# Designing a minibinder against a NadR/Ttd14 AAA domain-containing protein

The target was a NadR/Ttd14 AAA domain-containing protein from Bacteroidota.

Target sequence: MIFVLTGPESTGKTTLANHFSRTYNAPLVEEYARTFLENLNRDYTITDVIEMASTQLKMEQEAIKQNTSILFLDTDLITYSIWLKVKYNTTIDWVDDAISNQPNKHYFLCAIDVPWETDPLREHPNEKDRKTLFQFHLSLLEKHQYPYTILSGSLDERIAKCKETIDFISNNPSTK

Starting binder sequence: MTKEEKMEKLVREYFKVDGFSEEEFEKNLATGESLAYIALFAAMKGDNSEESDRIYDEIEKLQ

The predicted pose of the binder on its target:
Amino acid sequence: MIFVLTGPESTGKTTLANHFSRTYNAPLVEEYARTFLENLNRDYTITDVIEMASTQLKMEQEAIKQNTSILFLDTDLITYSIWLKVKYNTTIDWVDDAISNQPNKHYFLCAIDVPWETDPLREHPNEKDRKTLFQFHLSLLEKHQYPYTILSGSLDERIAKCKETIDFISNNPSTK
Amino acid sequence: MTKEEKMEKLVREYFKVDGFSEEEFEKNLATGESLAYIALFAAMKGDNSEESDRIYDEIEKLQ
């Protein structure tokens, strides 16, 4: 079973991914973009994003070949598809095809941590952008009818929700 | 008017008010992406005025 941690940046997805890889003693495919961008001495280009997407898919495919009972992904091609659309207003056929033909996954979509008492009129540009990016993720998951669970609240609440969902799916054989 | 036709008119108006050309709207429409997804692009990259925000609220209600 493949579980994907996804969502806008700074939503704690990597922390969750590392936690559950340890908890379930399961392999984790890390987000390649972090390593690539940390070693880049220039501004990135659309070609770099396409290359990162290609490398991410190869890492995912190699991990799937290991046939483990559980596999965690710290993001996948949905994030790169959104990146290409938002930054470059571009769609790439092989990326879309790979998303459409992927194996069964369950997505954990990390919500933006926005305090309930926050004044709506004080939305910062970065916070508004992150809200819109969340909707991009939701829109693609809905389009492809991929199962997903929205994670919100504290880290402990998100951990509890992920664990509940993983355990439920593991005990429910109706997957096809 | 169908729901889809109404949505396309709203998203076209949203692009216009949000600072995009008709050509930019037609380019996005030609991708085959859903009207809701195209509207998210405009929300991210457009001018985001009070008028455009009202149109976006109508788009969300129609969904």
């Amino acid at each position: 079973m493949i579980f994907v941690l996804t969502g806008p940046e700074s939503t704690g997805k990597t922390t969750l991914a590392n936690h559950f890889s340890r908890t379930y003693n399961a392999p984790l495919v890390e987000e390649y973009a972090r390593t690539f961008l940390e070693n880049l001495n220039r501004d990135y280009t659309i070609t770099d994003v396409i290359e990162m997407a290609s490398t991410q898919l190869k890492m995912e495919q190699e991990a799937i070949k290991q046939n483990t009972s559980i596999l965690f992904l710290d993001t996948d091609l949905i994030t790169y598809s959104i990146w290409l659309k938002v930054k470059y207003n571009t769609t790439i056929d092989w990326v879309d095809d790979a998303i459409s033909n992927q194996p069964n996954k369950h997505y954990f979509l990390c919500a933006i941590d926005v305090p309930w008492e926050t004044d709506p009129l004080r939305e910062h540009p970065n916070e508004k952008d992150r809200k819109t990016l969340f909707q991009f993720h939701l829109s693609l998951l809905e389009k492809h009818q991929y199962p997903y669970t929205i994670l919100s609240g504290s880290l402990d609440e998100r951990i509890a929700k992920c664990k509940e969902t993983i355990d439920f799916i593991s005990n429910n054989p109706s997957t096809k | 008017m169908t729901k889809e036709e109404k949505m396309e008119k709203l998203v076209r108006e949203y692009f216009k008010v949000d600072g995009f050309s008709e050509e930019e709207f037609e380019k996005n429409l030609a991708t085959g992406e859903s009207l809701a997804y195209i509207a998210l692009f405009a929300a991210m990259k457009g001018d985001n005025s009070e008028e455009s925000d009202r149109i976006y609220d109508e788009i969300e209600k129609l969904q």

All structures and outcomes described here were computed predictions, not measurements.

## Step 1: A43->R

Owing to A43->R in binder helix 3, the complex was predicted to strengthen. Alanine had only grazed target T132, whereas arginine lay against both T132 and K128. Its positive charge came close to that of the target lysine, but the added packing apparently outweighed any repulsion. This variant became the incumbent, the design on which further mutations were made.

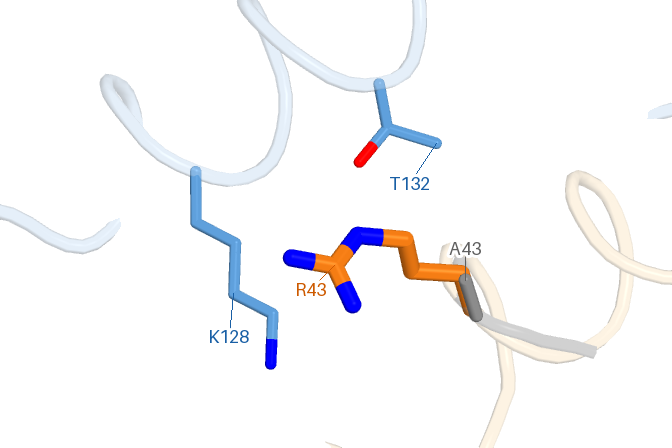
A43->R beside target K128 and T132, with the old side chain in gray, the new one in orange and target residues in blue. Only one of the repeated predictions is pictured each time, with dashes for its possible hydrogen bonds; a bond that most other predictions lack is treated as absent in the text.

## Step 2: R43->E and K45->R

For the binder in complex with the target, R43->E with K45->R was predicted to be a strongly affinity-reducing change. In helix 3, R43 had rested against target K128 and T132, while K45 had brushed target V86. The double mutant could not be placed reliably. Glutamate might have seemed a natural partner for the target lysine, and the contacts did not reveal which mutation caused the loss. Neither was kept.

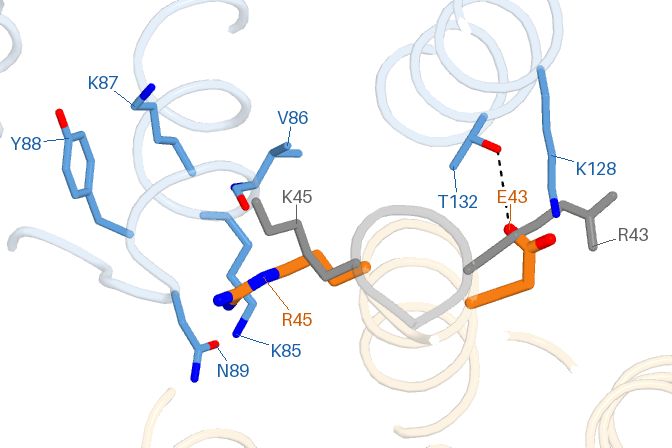
R43->E and K45->R, shown with target residues including V86, K128 and T132.

## Step 3: F41->G

Next to the incumbent, the F41->G variant was predicted to bind the target far worse. The phenylalanine ring on helix 3 had pressed against target K85 and N89, and without it the binder had no dependable placement. Glycine probably cost both that packing and some helix stability. F41 stayed.

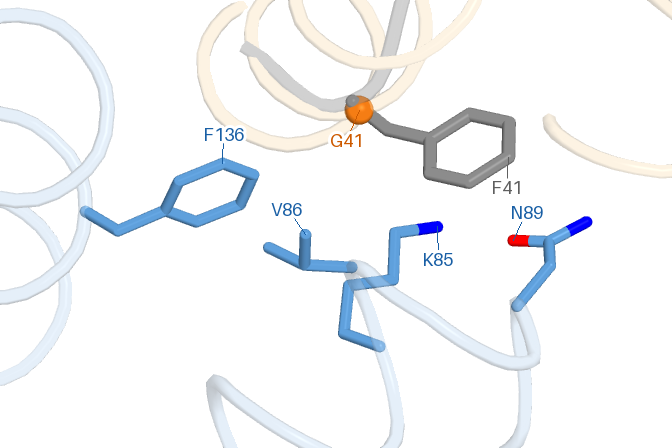
F41->G with target K85, V86, N89 and F136.

## Step 4: E33->Y

According to the structural model, E33->Y greatly decreased binding to the target. From a binder loop, glutamate had lain against target K85 and formed a salt bridge with it. Tyrosine instead touched target T91 and hydrogen-bonded to target D96. These new contacts seemed a poor exchange for the charge pair, and E33 was retained.

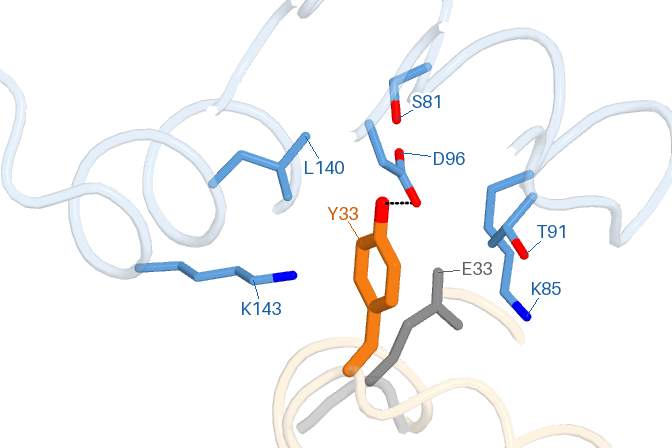
E33->Y among target residues including K85, T91 and D96.

## Step 5: F41->M

The F41->M form of the binder was expected to grip the target much less tightly. No trustworthy arrangement emerged to replace the one in which the ring met target K85 and N89. Methionine is hydrophobic and comfortable in a helix, so this result, taken with that for glycine, suggested a need for the broad, rigid face of phenylalanine. The incumbent stood.

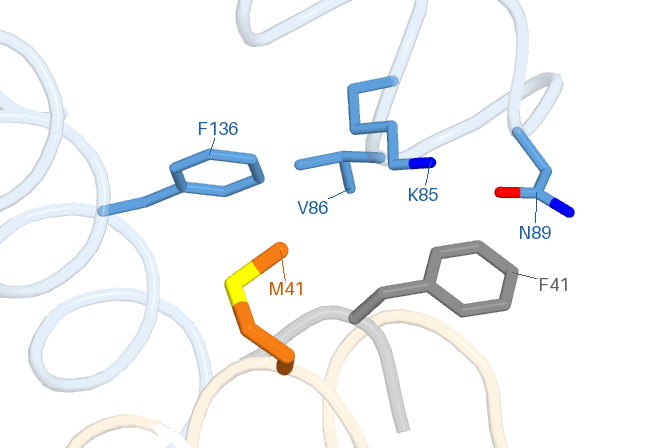
F41->M near target K85, V86, N89 and F136.

## Step 6: L40->P

Owing to L40->P, the modelled complex weakened sharply. Leucine had sat against target Q135 and F136, but the mutant's position on the target was uncertain. Proline lacks both leucine's reach and a backbone amide hydrogen, so it plausibly removed packing while distorting helix 3. It was discarded.

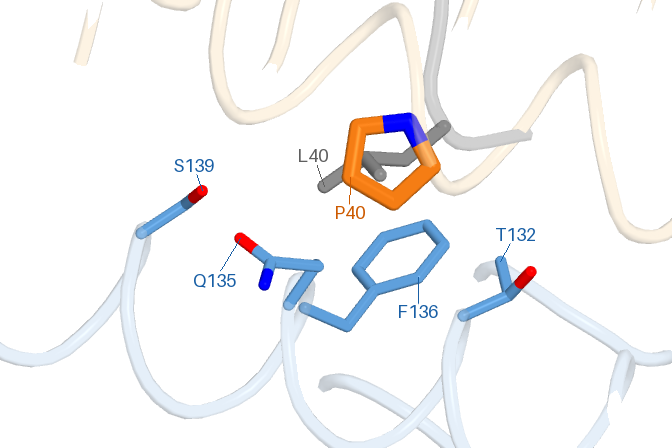
L40->P with target T132, Q135, F136 and S139.

## Step 7: E33->R and Y37->Q

The pairing of E33->R with Y37->Q was computed to be a severely affinity-reducing change. The loop glutamate had paired with target K85, and the helix 3 tyrosine had covered target K85, F136, S139 and L140. No clear binding mode remained. Charge reversal beside the lysine and loss of the aromatic ring were both plausible causes, but their effects could not be separated. Both mutations were dropped.

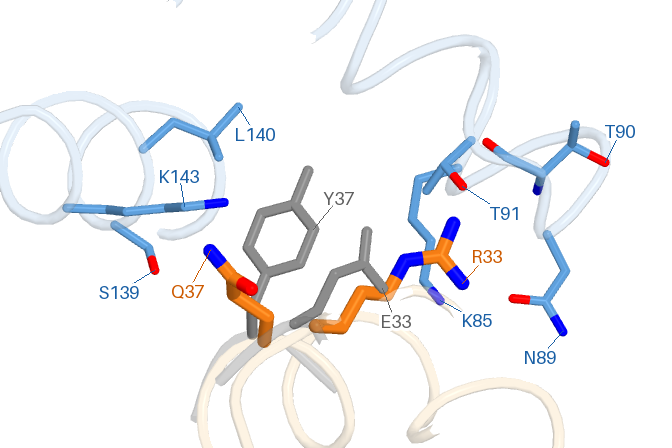
E33->R and Y37->Q laid onto the earlier design's pose, with target residues including K85, T91, S139 and L140.

## Step 8: L40->Y

Compared with the incumbent, the L40->Y variant bound far worse in the prediction. Leucine's fit against target Q135 and F136 gave way to an unresolved interface. An aromatic ring can pack well beside phenylalanine, but here the larger, polar-tipped tyrosine may have been the wrong shape for the space. Leucine remained.

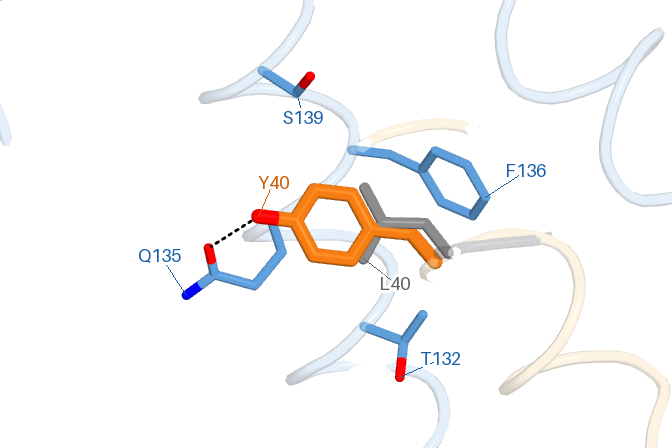
L40->Y beside target T132, Q135, F136 and S139.

## Step 9: N28->D and K45->Y

According to the model, N28->D with K45->Y greatly decreased binding. N28 in binder helix 2 had hydrogen-bonded to target K85, while K45 had made only glancing contact with target V86. Aspartate could in principle have paired with the target lysine, but the variant had no reliable bound structure, leaving the loss unexplained. Neither mutation went forward.

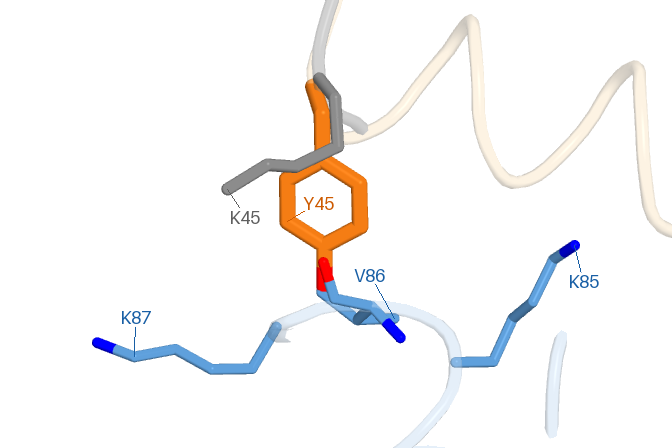
K45->Y laid onto the earlier design's pose, with target K85, V86 and K87.

## Step 10: Y37->T

The Y37->T form was predicted to grip the target far less tightly. Tyrosine had spanned target K85, F136, S139 and L140, and the mutant found no convincing placement. Threonine retained a hydroxyl but was probably too short to cover this largely hydrophobic patch, and its branched side chain is also less suited to a helix. Y37 was kept.

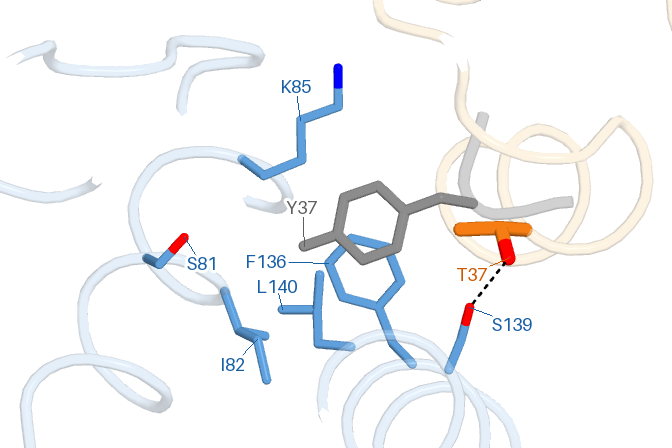
Y37->T among target residues including K85, F136, S139 and L140.

## Step 11: K45->E and D53->E

Owing to K45->E and D53->E together, the predicted complex weakened greatly. K45 had skimmed target V86, and D53 in binder helix 4 had formed a salt bridge with target K128. The new contacts could not be established. Reversing the charge at binder position 45 was chemically more drastic than lengthening the acid at 53, but this step did not isolate either. The incumbent was unchanged.

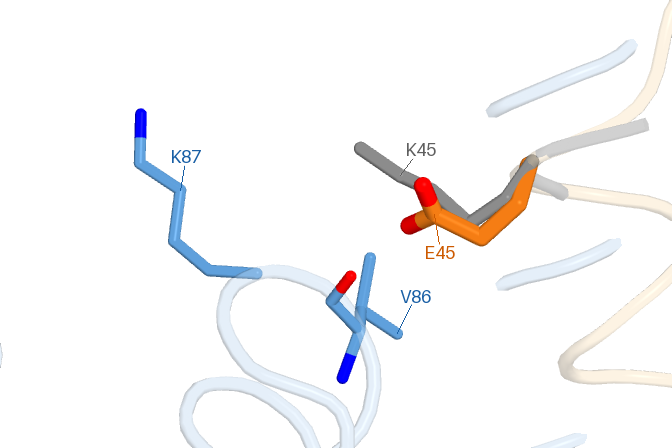
K45->E laid onto the earlier design's pose, with target V86 and K87.

## Step 12: Y37->H

For the bound design, Y37->H was predicted to be a strongly affinity-reducing change. Where tyrosine had lain across target K85, F136, S139 and L140, histidine yielded no well-defined complex. An aromatic ring alone therefore seemed insufficient. Like threonine and glutamine, histidine offers less hydrophobic surface than tyrosine, which may have been the common problem. The mutation was set aside.

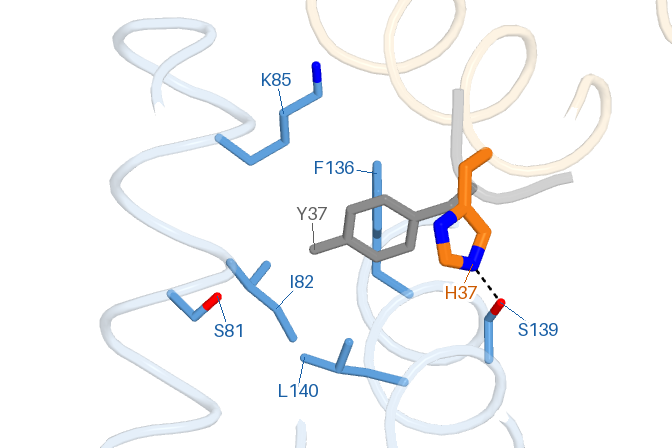
Y37->H with target residues including K85, F136, S139 and L140.

## Step 13: K27->E and Y37->T

Next to the incumbent, the variant with K27->E and Y37->T was expected to bind much worse. K27 in helix 2 had only brushed target N89, whereas Y37 had covered the patch around target F136 and L140. The binder's placement again became uncertain. Y37->T alone had already produced a large loss, so K27->E provided no evident rescue, and its own effect remained unknown. Both were discarded.

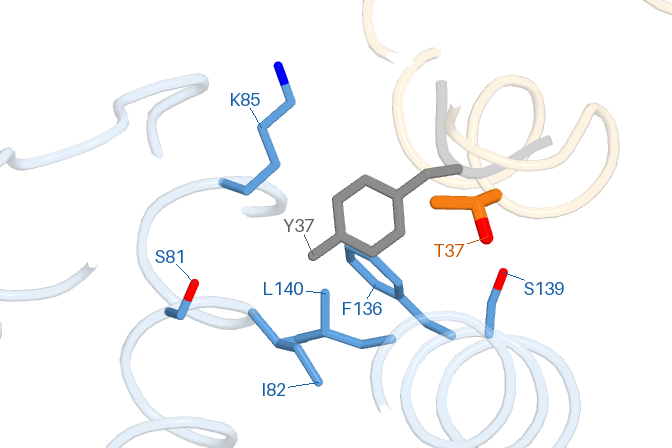
Y37->T beside target S81, I82, K85, F136, S139 and L140.

## Step 14: L40->E

According to the structural model, L40->E sharply decreased binding. Leucine had supplied a nonpolar surface to target Q135 and F136, and glutamate gave no credible bound arrangement. Burying a charge beside phenylalanine was probably costly. Together with proline and tyrosine, this suggested that the site favored a medium-sized aliphatic side chain on a regular helix. L40 stayed.

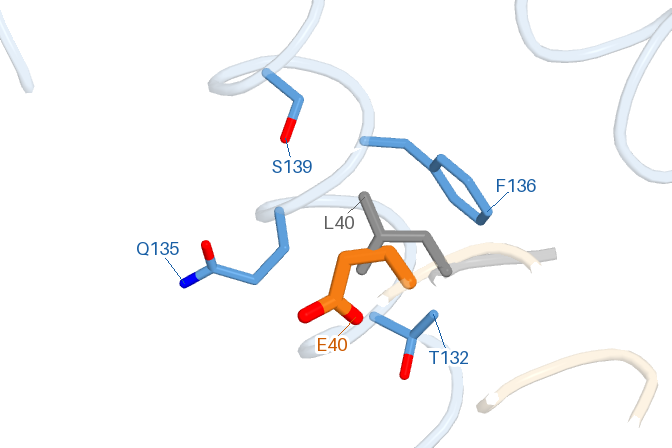
L40->E near target T132, Q135, F136 and S139.

## Step 15: S34->E and D53->E

The form carrying S34->E and D53->E was predicted to grip the target more tightly. In the binder loop, S34 had grazed target S139, and E34 lightly touched both S139 and K143. In helix 4, E53 preserved the salt bridge that aspartate had made with target K128. An acid near target K143 may have helped, as may the longer reach toward K128, but neither mutation could be credited alone. Both entered the new incumbent. D53->E was thus acceptable in this setting, which cast suspicion on K45->E in step 11.

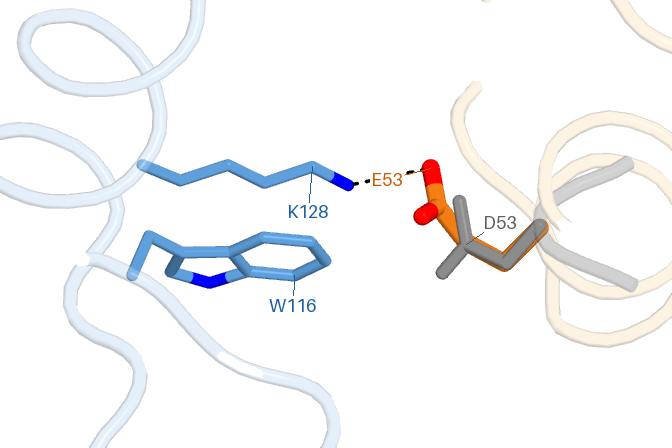
D53->E with target W116 and K128.

## Step 16: Y37->H and L40->N

Owing to Y37->H and L40->N, the complex was computed to weaken severely. Y37 had contacted target K85, F136, S139 and L140, while binder L40, one helical turn away, had met target T132, Q135 and F136. The variant could not be positioned with confidence. More polar side chains probably served this surface poorly, although the earlier loss with Y37->H alone left the asparagine's share unclear. Neither was adopted.

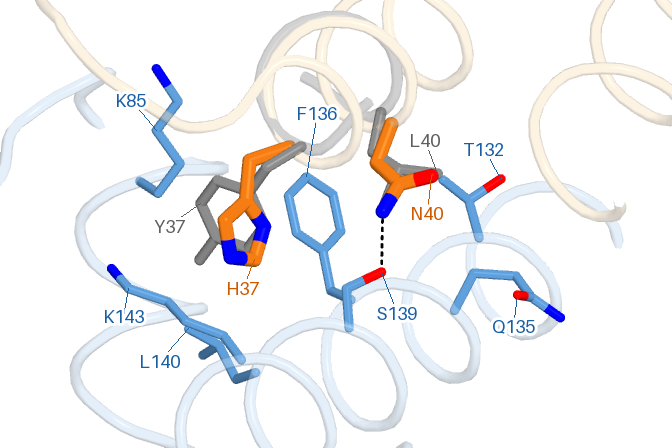
Y37->H and L40->N among target residues including K85, Q135, F136 and L140.

## Step 17: A36->Y

For the binder in complex with the target, A36->Y was predicted to be an affinity-enhancing change. Alanine in helix 3 had made no consistent contact. Tyrosine reached across to hydrogen-bond with target Q135 and rest against target S139. Its ring and hydroxyl appeared well suited to this polar rim, widening the interface without replacing an existing contact residue. The mutation was kept.

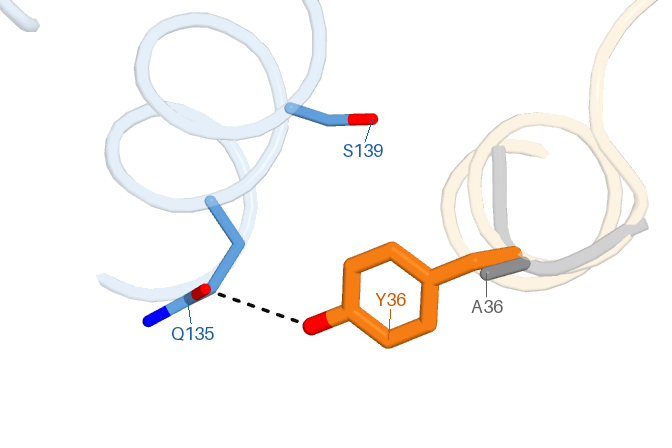
A36->Y beside target Q135 and S139.

## The final design

The best design carried A43->R, S34->E, D53->E and A36->Y. It was predicted to bind far better than the starting binder, and its interface was modelled with confidence.

Final binder sequence: MTKEEKMEKLVREYFKVDGFSEEEFEKNLATGEELYYIALFARMKGDNSEESERIYDEIEKLQ

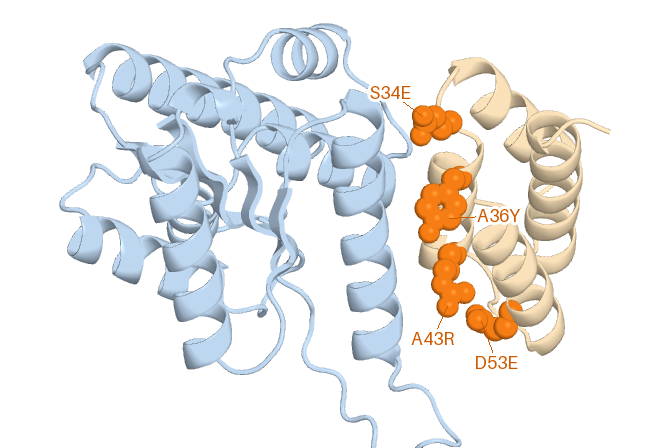
The whole final complex, with the target in pale blue, the binder in pale orange and side chains that differ from the start as orange spheres.

## What this target wants from a binder

The predictions favored a hydrophobic face on binder helix 3. It had a large aromatic, Y37, over target K85, F136 and L140, an aliphatic L40 against target T132, Q135 and F136, and the ring of F41 against target K85 and N89. Binder M44 extended this face across target V86, D129, T132, L133 and F136, although it was never varied.

Around that core, the favored design gave the target's lysines polar partners. Binder E33 formed a salt bridge with target K85, which also hydrogen-bonded to binder N28. Target K128 formed a salt bridge with binder E53 and a hydrogen bond with binder N48, while binder E34 lay against target K143. The gains traceable to single mutations came from replacing peripheral alanines with longer side chains, Y36 and R43, which in the final model combined packing with hydrogen bonds to target Q135 and T132, respectively.

The predictions disfavored smaller polar residues at binder position 37, proline, tyrosine or glutamate at 40, loss of the ring at 41 and loss of the acid at 33. Mutations at 45 appeared only in losing pairs, so that warning was less certain. Overall, the predictions favored preserving the core and its neighboring charge pairs while adding reach at the edges.